# Side-chain changes in a minibinder for a cupin domain

An arginine sits in a short helical turn, just past a strand rich in alanine and proline. It marks the site on our target, an (S)-ureidoglycine aminohydrolase cupin domain-containing protein, where a 91-residue minibinder is modelled to sit.

Target sequence: MTTPNFLSVDTDSVEPEAGAPAPDRLISGDPKFRTWNVEERDGGLYAGIWESTPGKWRIVYDEWEFCHILSGVSVISEDGGEARTVRAGDSFVLRPGFKGSWEVLETTRKEYVIKL

Starting binder: GYLKKESLERLYEIMSKYKEVDQIGGYVKGDVGVVNIIFLVDGKKPYYYVMVDLKTKEVKIKNLNGKSDEYMTEEQRKVIKEVIEVLKNEN

The predicted pose of the binder on its target:
């Protein structure tokens, strides 16, 4: 498929990947992920949309990730640090070395840019 | 499209069996089954795509961390082998 020099990031352009956190990372609930990984560039660069139903799981970041919340409510907690509620319109970065949890209180959809 | 229910259940069983697996997910695009595997080992997260042509059963594996020849652990090799088998039976 030919890739244009302008790429819209939306849920209509690619088929979603269904997923879930590994059971030994799961803290509560039964979260189900959908990921529309719209952009993939050499060197581990990704951009897309992700969605999860309610649940809570452990996250450990080796990647850099920019997140912009499109809808829903989530709580992101850092080990030994703060818990932060994020909602539609919020933007934040998770950096390599972040360890903690992601809890989805209301089905959350985000745009992301990930650099591995 | 989505992988069939049985295949997703088998992928989730793989996640339970192998502690190096952090996340696993997949889909079907045309005649190709695709599984994205994220490992977590000592704070590092190797990413792999496993692709199987559902008609010919041809397999392609792509390391997404920017090096195609990066060393795999033995557990990662076992996970990828089992994922290939899931995808070969997707039809």

Every structure and outcome here is computed, and none rests on a measured affinity. Each trial is compared with the parent sequence, the best design so far, and only changes that improve on it are carried forward.

## Aspartate in place of Gly43

What happens to binding if we go with aspartate in place of the binder's Gly43?

Prediction: It improves. The loop glycine only grazes target Asp62, whereas aspartate forms a salt bridge with target Lys99. That charge pair probably explains the gain, and Asp43 joins the parent sequence.

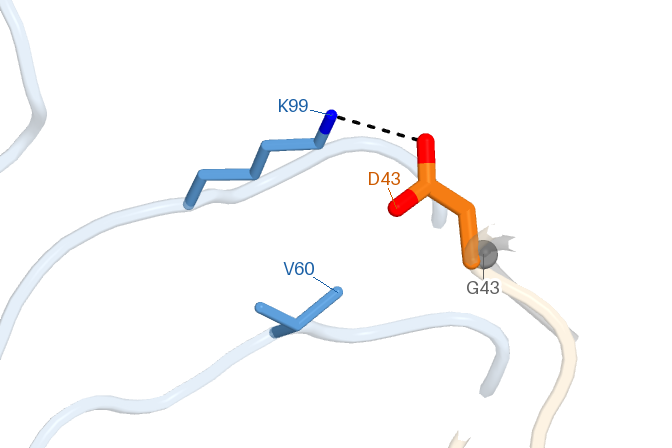
Aspartate (orange) in place of Gly43 (gray), with target Val60 and Lys99 in blue. Here and below, any dashes link polar atoms that lie close in one sampled model; the text counts only contacts that most of the models share.

## Tryptophan in place of Met15, serine in place of Asp22

Is this pair of changes expected to be affinity-enhancing or affinity-reducing?

Prediction: Expected to be strongly reducing. Met15 rests against target Ala20, Pro21 and Ala22, while Asp22 pairs its backbone with Ala22 and its charge with target Arg25. The variant cannot be placed reliably, and neither change can be blamed alone.

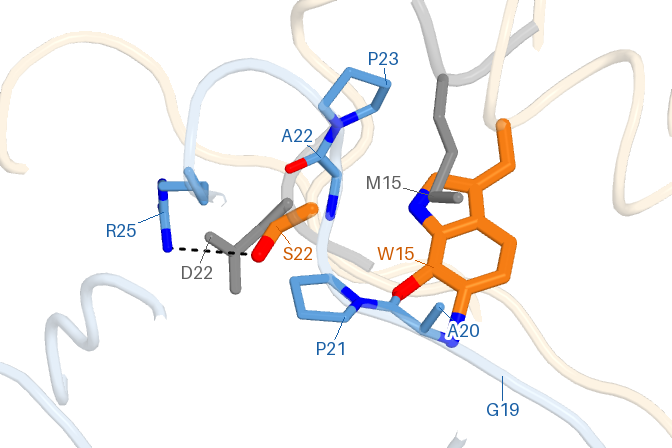
Tryptophan in place of Met15 and serine in place of Asp22, with target Gly19 through Pro23 and Arg25.

## Glutamate in place of Val21, phenylalanine in place of Tyr27

Suppose these two changes were present. Would the design become a poorer binder?

Prediction: Yes, a much poorer one. Val21 lightly brushes target Ala22 and Arg25, and Tyr27 lies against target Glu17. No dependable binding arrangement emerges to show which change does the harm.

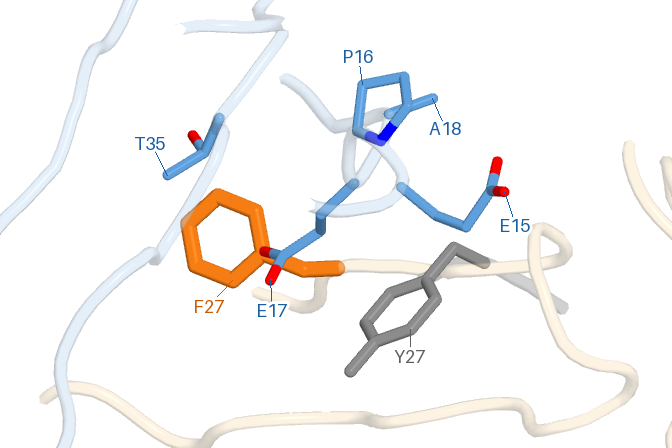
Phenylalanine in place of Tyr27, overlaid on the parent's pose near target Pro16, Glu17 and Ala18.

## Glutamate in place of Asp43

Is glutamate in place of Asp43 a help, a hindrance, or neither for binding?

Prediction: Neither, really. Glutamate keeps the salt bridge to target Lys99 and adds some packing against it, suggesting that charge matters more than length here. Asp43 stays.

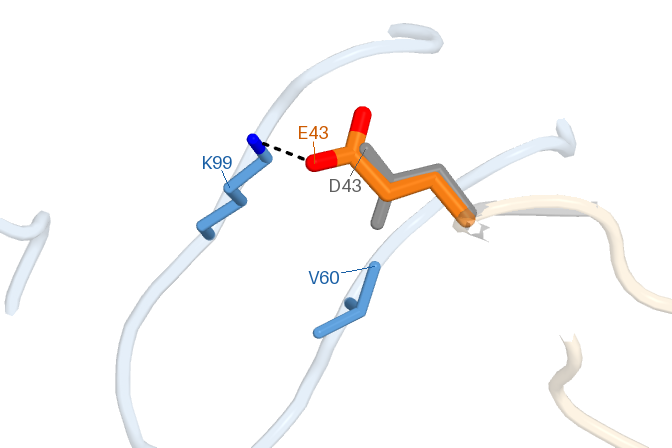
Glutamate in place of Asp43, with target Val60 and Lys99.

## Arginine in place of Val28

What happens to binding with arginine in place of Val28?

Prediction: It's roughly unchanged. Either side chain only skims target Glu15, so arginine's positive charge apparently goes unused.

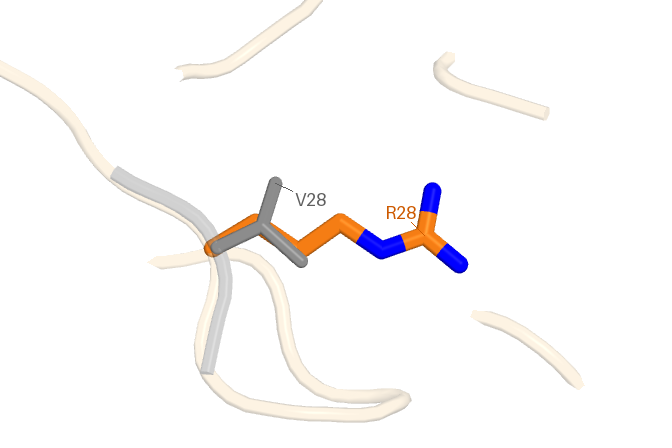
Arginine in place of Val28, with no target residue near enough to draw.

## Glutamate in place of Met15

Should we expect glutamate in place of Met15 to enhance or reduce affinity?

Prediction: To reduce it sharply. Methionine covers target Ala20, Pro21 and Ala22, and with glutamate the binder's placement becomes uncertain. This nonpolar patch probably offers a carboxylate nothing in return for shedding its water.

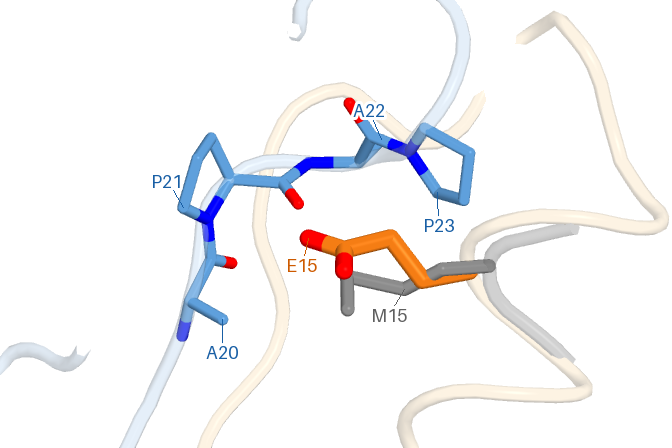
Glutamate in place of Met15, overlaid on the parent's pose beside target Ala20 through Pro23.

## Methionine in place of Ser16

Suppose methionine stood in place of Ser16. Would binding be poorer?

Prediction: Yes, poorer. Serine, in the binder's first helix, hardly reaches target Pro23, while methionine packs against it. Added contact need not be favorable contact.

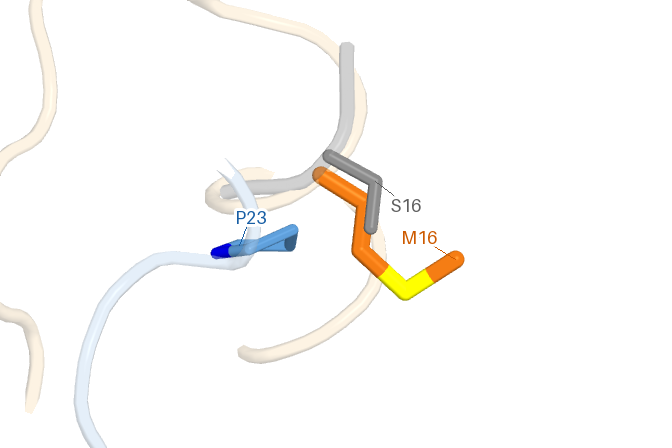
Methionine in place of Ser16, beside target Pro23.

## Isoleucine in place of Ser16

What is the verdict on isoleucine in place of Ser16: help, hindrance, or neither?

Prediction: A hindrance. Isoleucine also leans on target Pro23. With flexible and branched side chains both losing, bulk here may keep the helix from settling against the target.

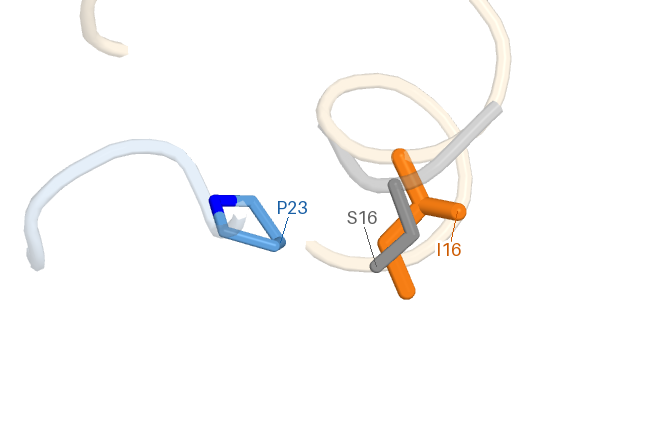
Isoleucine in place of Ser16, beside target Pro23.

## Tyrosine in place of both Ser16 and Leu64

What happens to binding if we go with both tyrosines?

Prediction: It gets weaker. In the parent sequence, Ser16 grazes target Pro23 and the loop residue Leu64 meets target Tyr46. The variant has no trustworthy placement. Bulk at position 16 is a plausible cause, but the two effects cannot be separated.

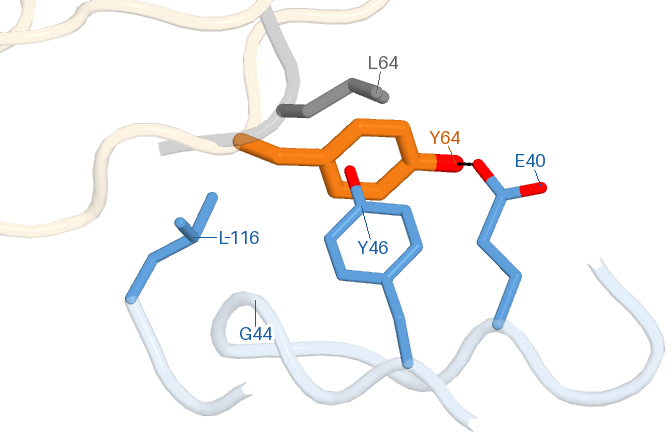
Tyrosine in place of Leu64, with target Glu40, Tyr46 and Leu116.

## Tryptophan in place of Glu20

Is tryptophan in place of Glu20 expected to be affinity-enhancing or affinity-reducing?

Prediction: Expected to be reducing. The loop glutamate just reaches target Arg25, and tryptophan finds no lasting partner. A weak attraction to the arginine may be lost.

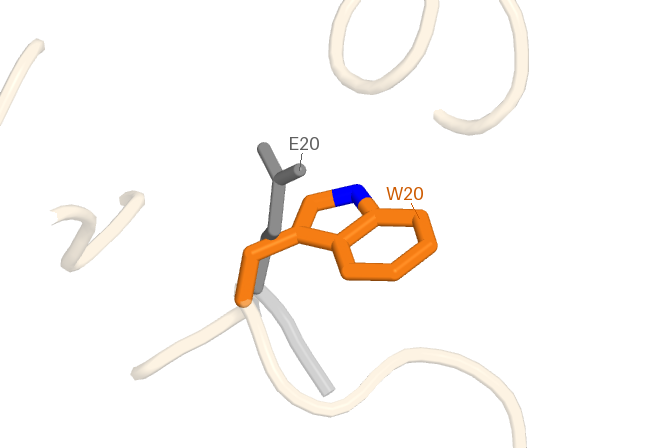
Tryptophan in place of Glu20, with no target residue near enough to draw.

## Proline in place of Asp22

Would proline in place of Asp22 make this a poorer binder?

Prediction: Yes, far poorer. Asp22, on the first strand, makes a backbone hydrogen bond to target Ala22 and a salt bridge to target Arg25. Proline has neither a backbone NH nor a charge, which may be why no convincing complex emerges.

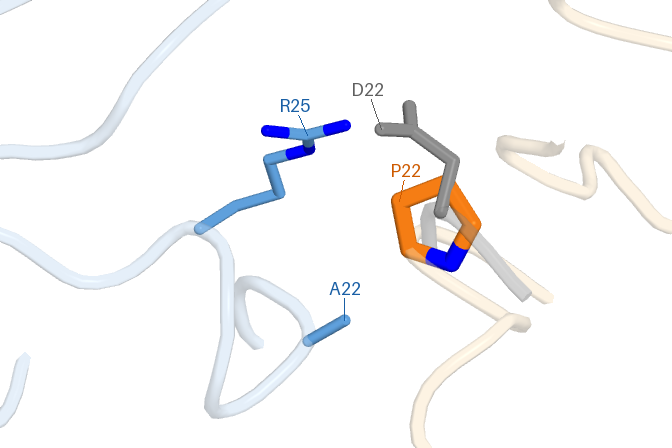
Proline in place of Asp22, with target Ala22 and Arg25.

## Phenylalanine in place of Tyr49

Does phenylalanine in place of Tyr49 help binding, hinder it, or neither?

Prediction: It hinders. The third-strand tyrosine brushes target Asn37 and Glu40, while phenylalanine presses against Glu40. Binder Lys62 shifts its salt bridge from Glu40 to target Asp42, and binder Gly26 loses its backbone hydrogen bond to target Ala18. The hydroxyl seems to suit this polar neighborhood.

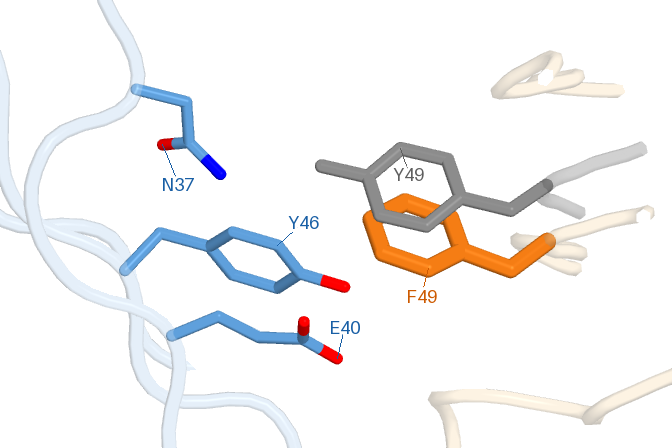
Phenylalanine in place of Tyr49, with target Asn37, Glu40 and Tyr46.

## Alanine in place of Ser16, isoleucine in place of Gln23

What happens to binding if we make these changes together?

Prediction: It gets much weaker. Ser16 scarcely meets target Pro23, while Gln23 lies against target Phe33. Losing glutamine may matter, but that change is not tested alone, and the variant's position on the target is uncertain.

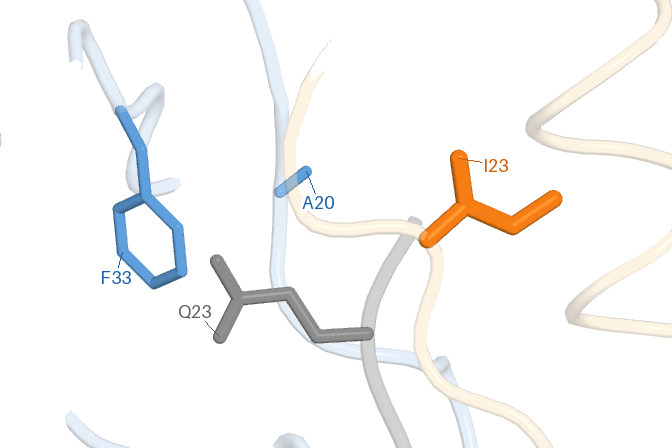
Isoleucine in place of Gln23, overlaid on the parent's pose with target Ala20 and Phe33.

## Phenylalanine in place of Tyr2, serine in place of Glu20

Is this combination expected to enhance or reduce affinity?

Prediction: Expected to reduce it. Phenylalanine keeps tyrosine's contacts with target Pro16 and Ala18, but serine loses the faint touch on target Arg25. Binder Leu8 and Met15 lose contact with target Ala18 and Ala20, respectively, although binder Lys62 gains a salt bridge to target Asp42. Either change could be responsible.

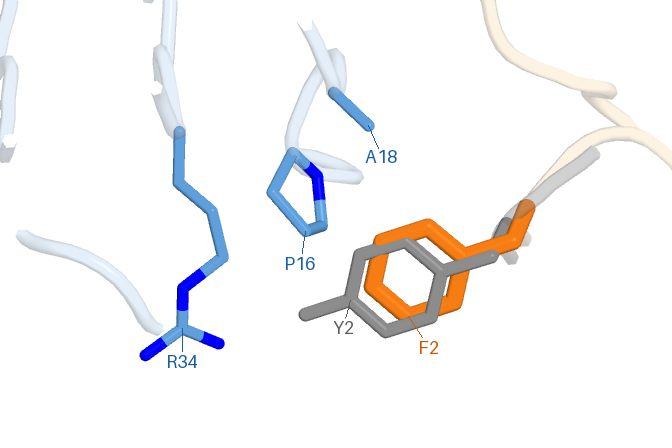
Phenylalanine in place of Tyr2, with target Pro16, Ala18 and Arg34.

## Arginine in place of Tyr47

Suppose arginine stood in place of Tyr47. Would the design become a poorer binder?

Prediction: No, a far better one. Tyrosine, on the third strand, hydrogen-bonds to target Glu63 and rests on target Leu116. Arginine keeps that packing and forms salt bridges with both Asp62 and Glu63 of the target, so its positive charge likely suits this acidic loop.

Elsewhere, binder Ile24 gains a backbone hydrogen bond to target Ala20, and binder Asn36 a hydrogen bond to target Glu17. Binder Lys45 and Leu64 stop packing against target Glu63 and Tyr46, respectively. Arg47 joins the parent sequence.

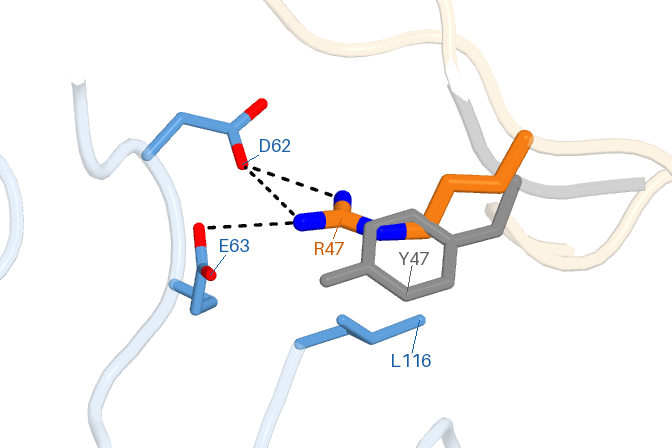
Arginine in place of Tyr47, with target Asp62, Glu63 and Leu116.

## Alanine in place of Met15, glycine in place of Ser16

Is this pair a help, a hindrance, or neither for binding?

Prediction: A help. Of methionine's contacts, alanine keeps only target Ala22. Glycine eases off target Pro23, which Ser16 presses against in the current parent. Binder Val21 and Asp22 now pack against target Ala22 and Arg25, respectively. Smaller helix residues may let this segment settle closer, though neither change earns the credit alone. Both are carried forward.

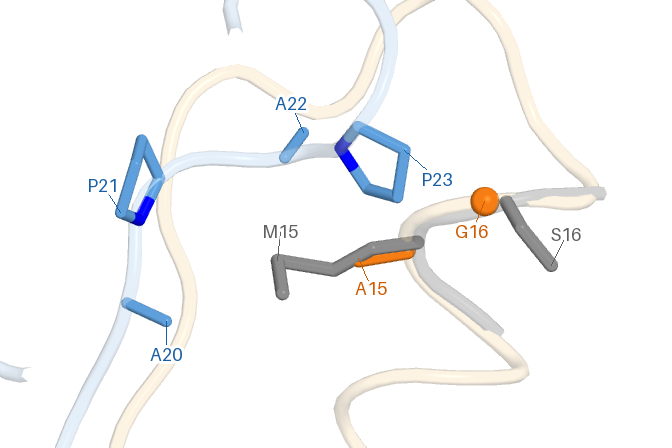
Alanine in place of Met15 and glycine in place of Ser16, with target Ala20 through Pro23.

## Leucine in place of Gly16

What happens to binding with leucine in place of Gly16?

Prediction: It gets weaker. Leucine sits against target Pro23, which glycine hardly reaches, and binder Tyr12 loses contact with target Lys32. This again suggests that bulk here nudges the helix out of position.

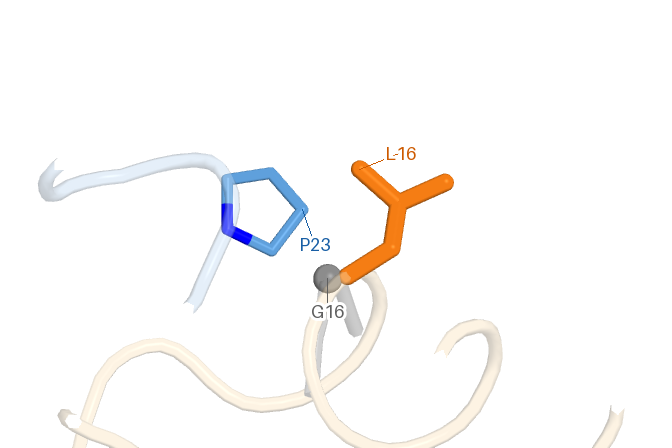
Leucine in place of Gly16, beside target Pro23.

## Glutamate in place of Gly25

Is glutamate in place of Gly25 expected to be affinity-enhancing or affinity-reducing?

Prediction: Expected to be strongly reducing. The first-strand glycine only skims target Glu17, Ala18 and Gly19. Glutamate packs against them and hydrogen-bonds to target Thr35, but brings its negative charge close to Glu17. Binder Asn36 also loses its hydrogen bond and packing with Glu17. Repulsion and crowding probably outweigh the new contacts.

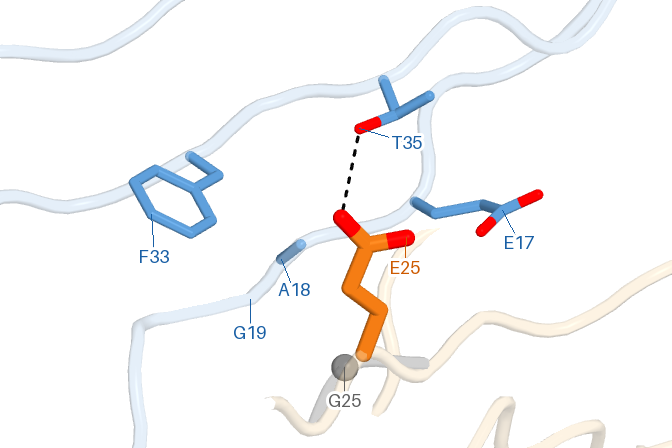
Glutamate in place of Gly25, with target Glu17, Ala18, Gly19 and Thr35.

## The resulting design

The best design carries alanine in place of Met15, glycine in place of Ser16, aspartate in place of Gly43 and arginine in place of Tyr47. It is predicted to bind far better than the start, with a confidently modelled interface.

Final sequence: GYLKKESLERLYEIAGKYKEVDQIGGYVKGDVGVVNIIFLVDDKKPRYYVMVDLKTKEVKIKNLNGKSDEYMTEEQRKVIKEVIEVLKNEN

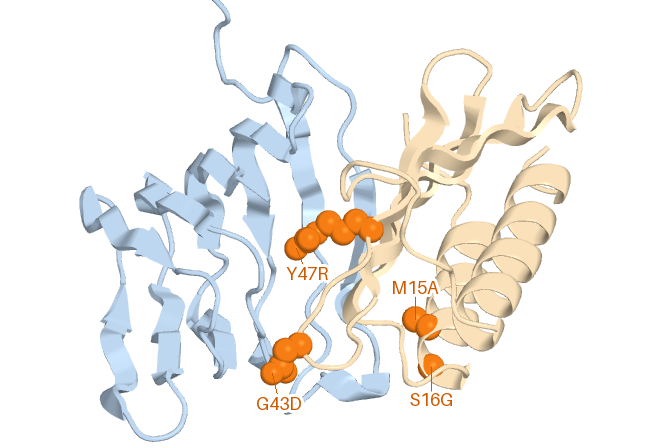
The final complex, with the target pale blue, the binder pale orange and side chains that differ from the start as orange spheres.

## What this target wants from a binder

The predictions favor a binder strand that pairs with the target's backbone, with Asp22, Ile24 and Gly26 hydrogen-bonded to target Ala22, Ala20 and Ala18. Around it, binder Asp22 meets target Arg25, Gln23 rests on target Phe33, and Tyr2, Tyr12 and Tyr27 cover the target's strand.

They also favor complementary charges: arginine at binder position 47 for target Asp62 and Glu63, and either acidic residue at 43 for target Lys99. Binder position 49 does better with tyrosine than phenylalanine beside target Glu40, and the helix does best with small residues together at 15 and 16.

In the binder, the predictions argue against bulk at 16, proline at 22, tryptophan at 20, and glutamate at either 15, which faces a nonpolar patch, or 25, where glycine leaves room beside target Glu17.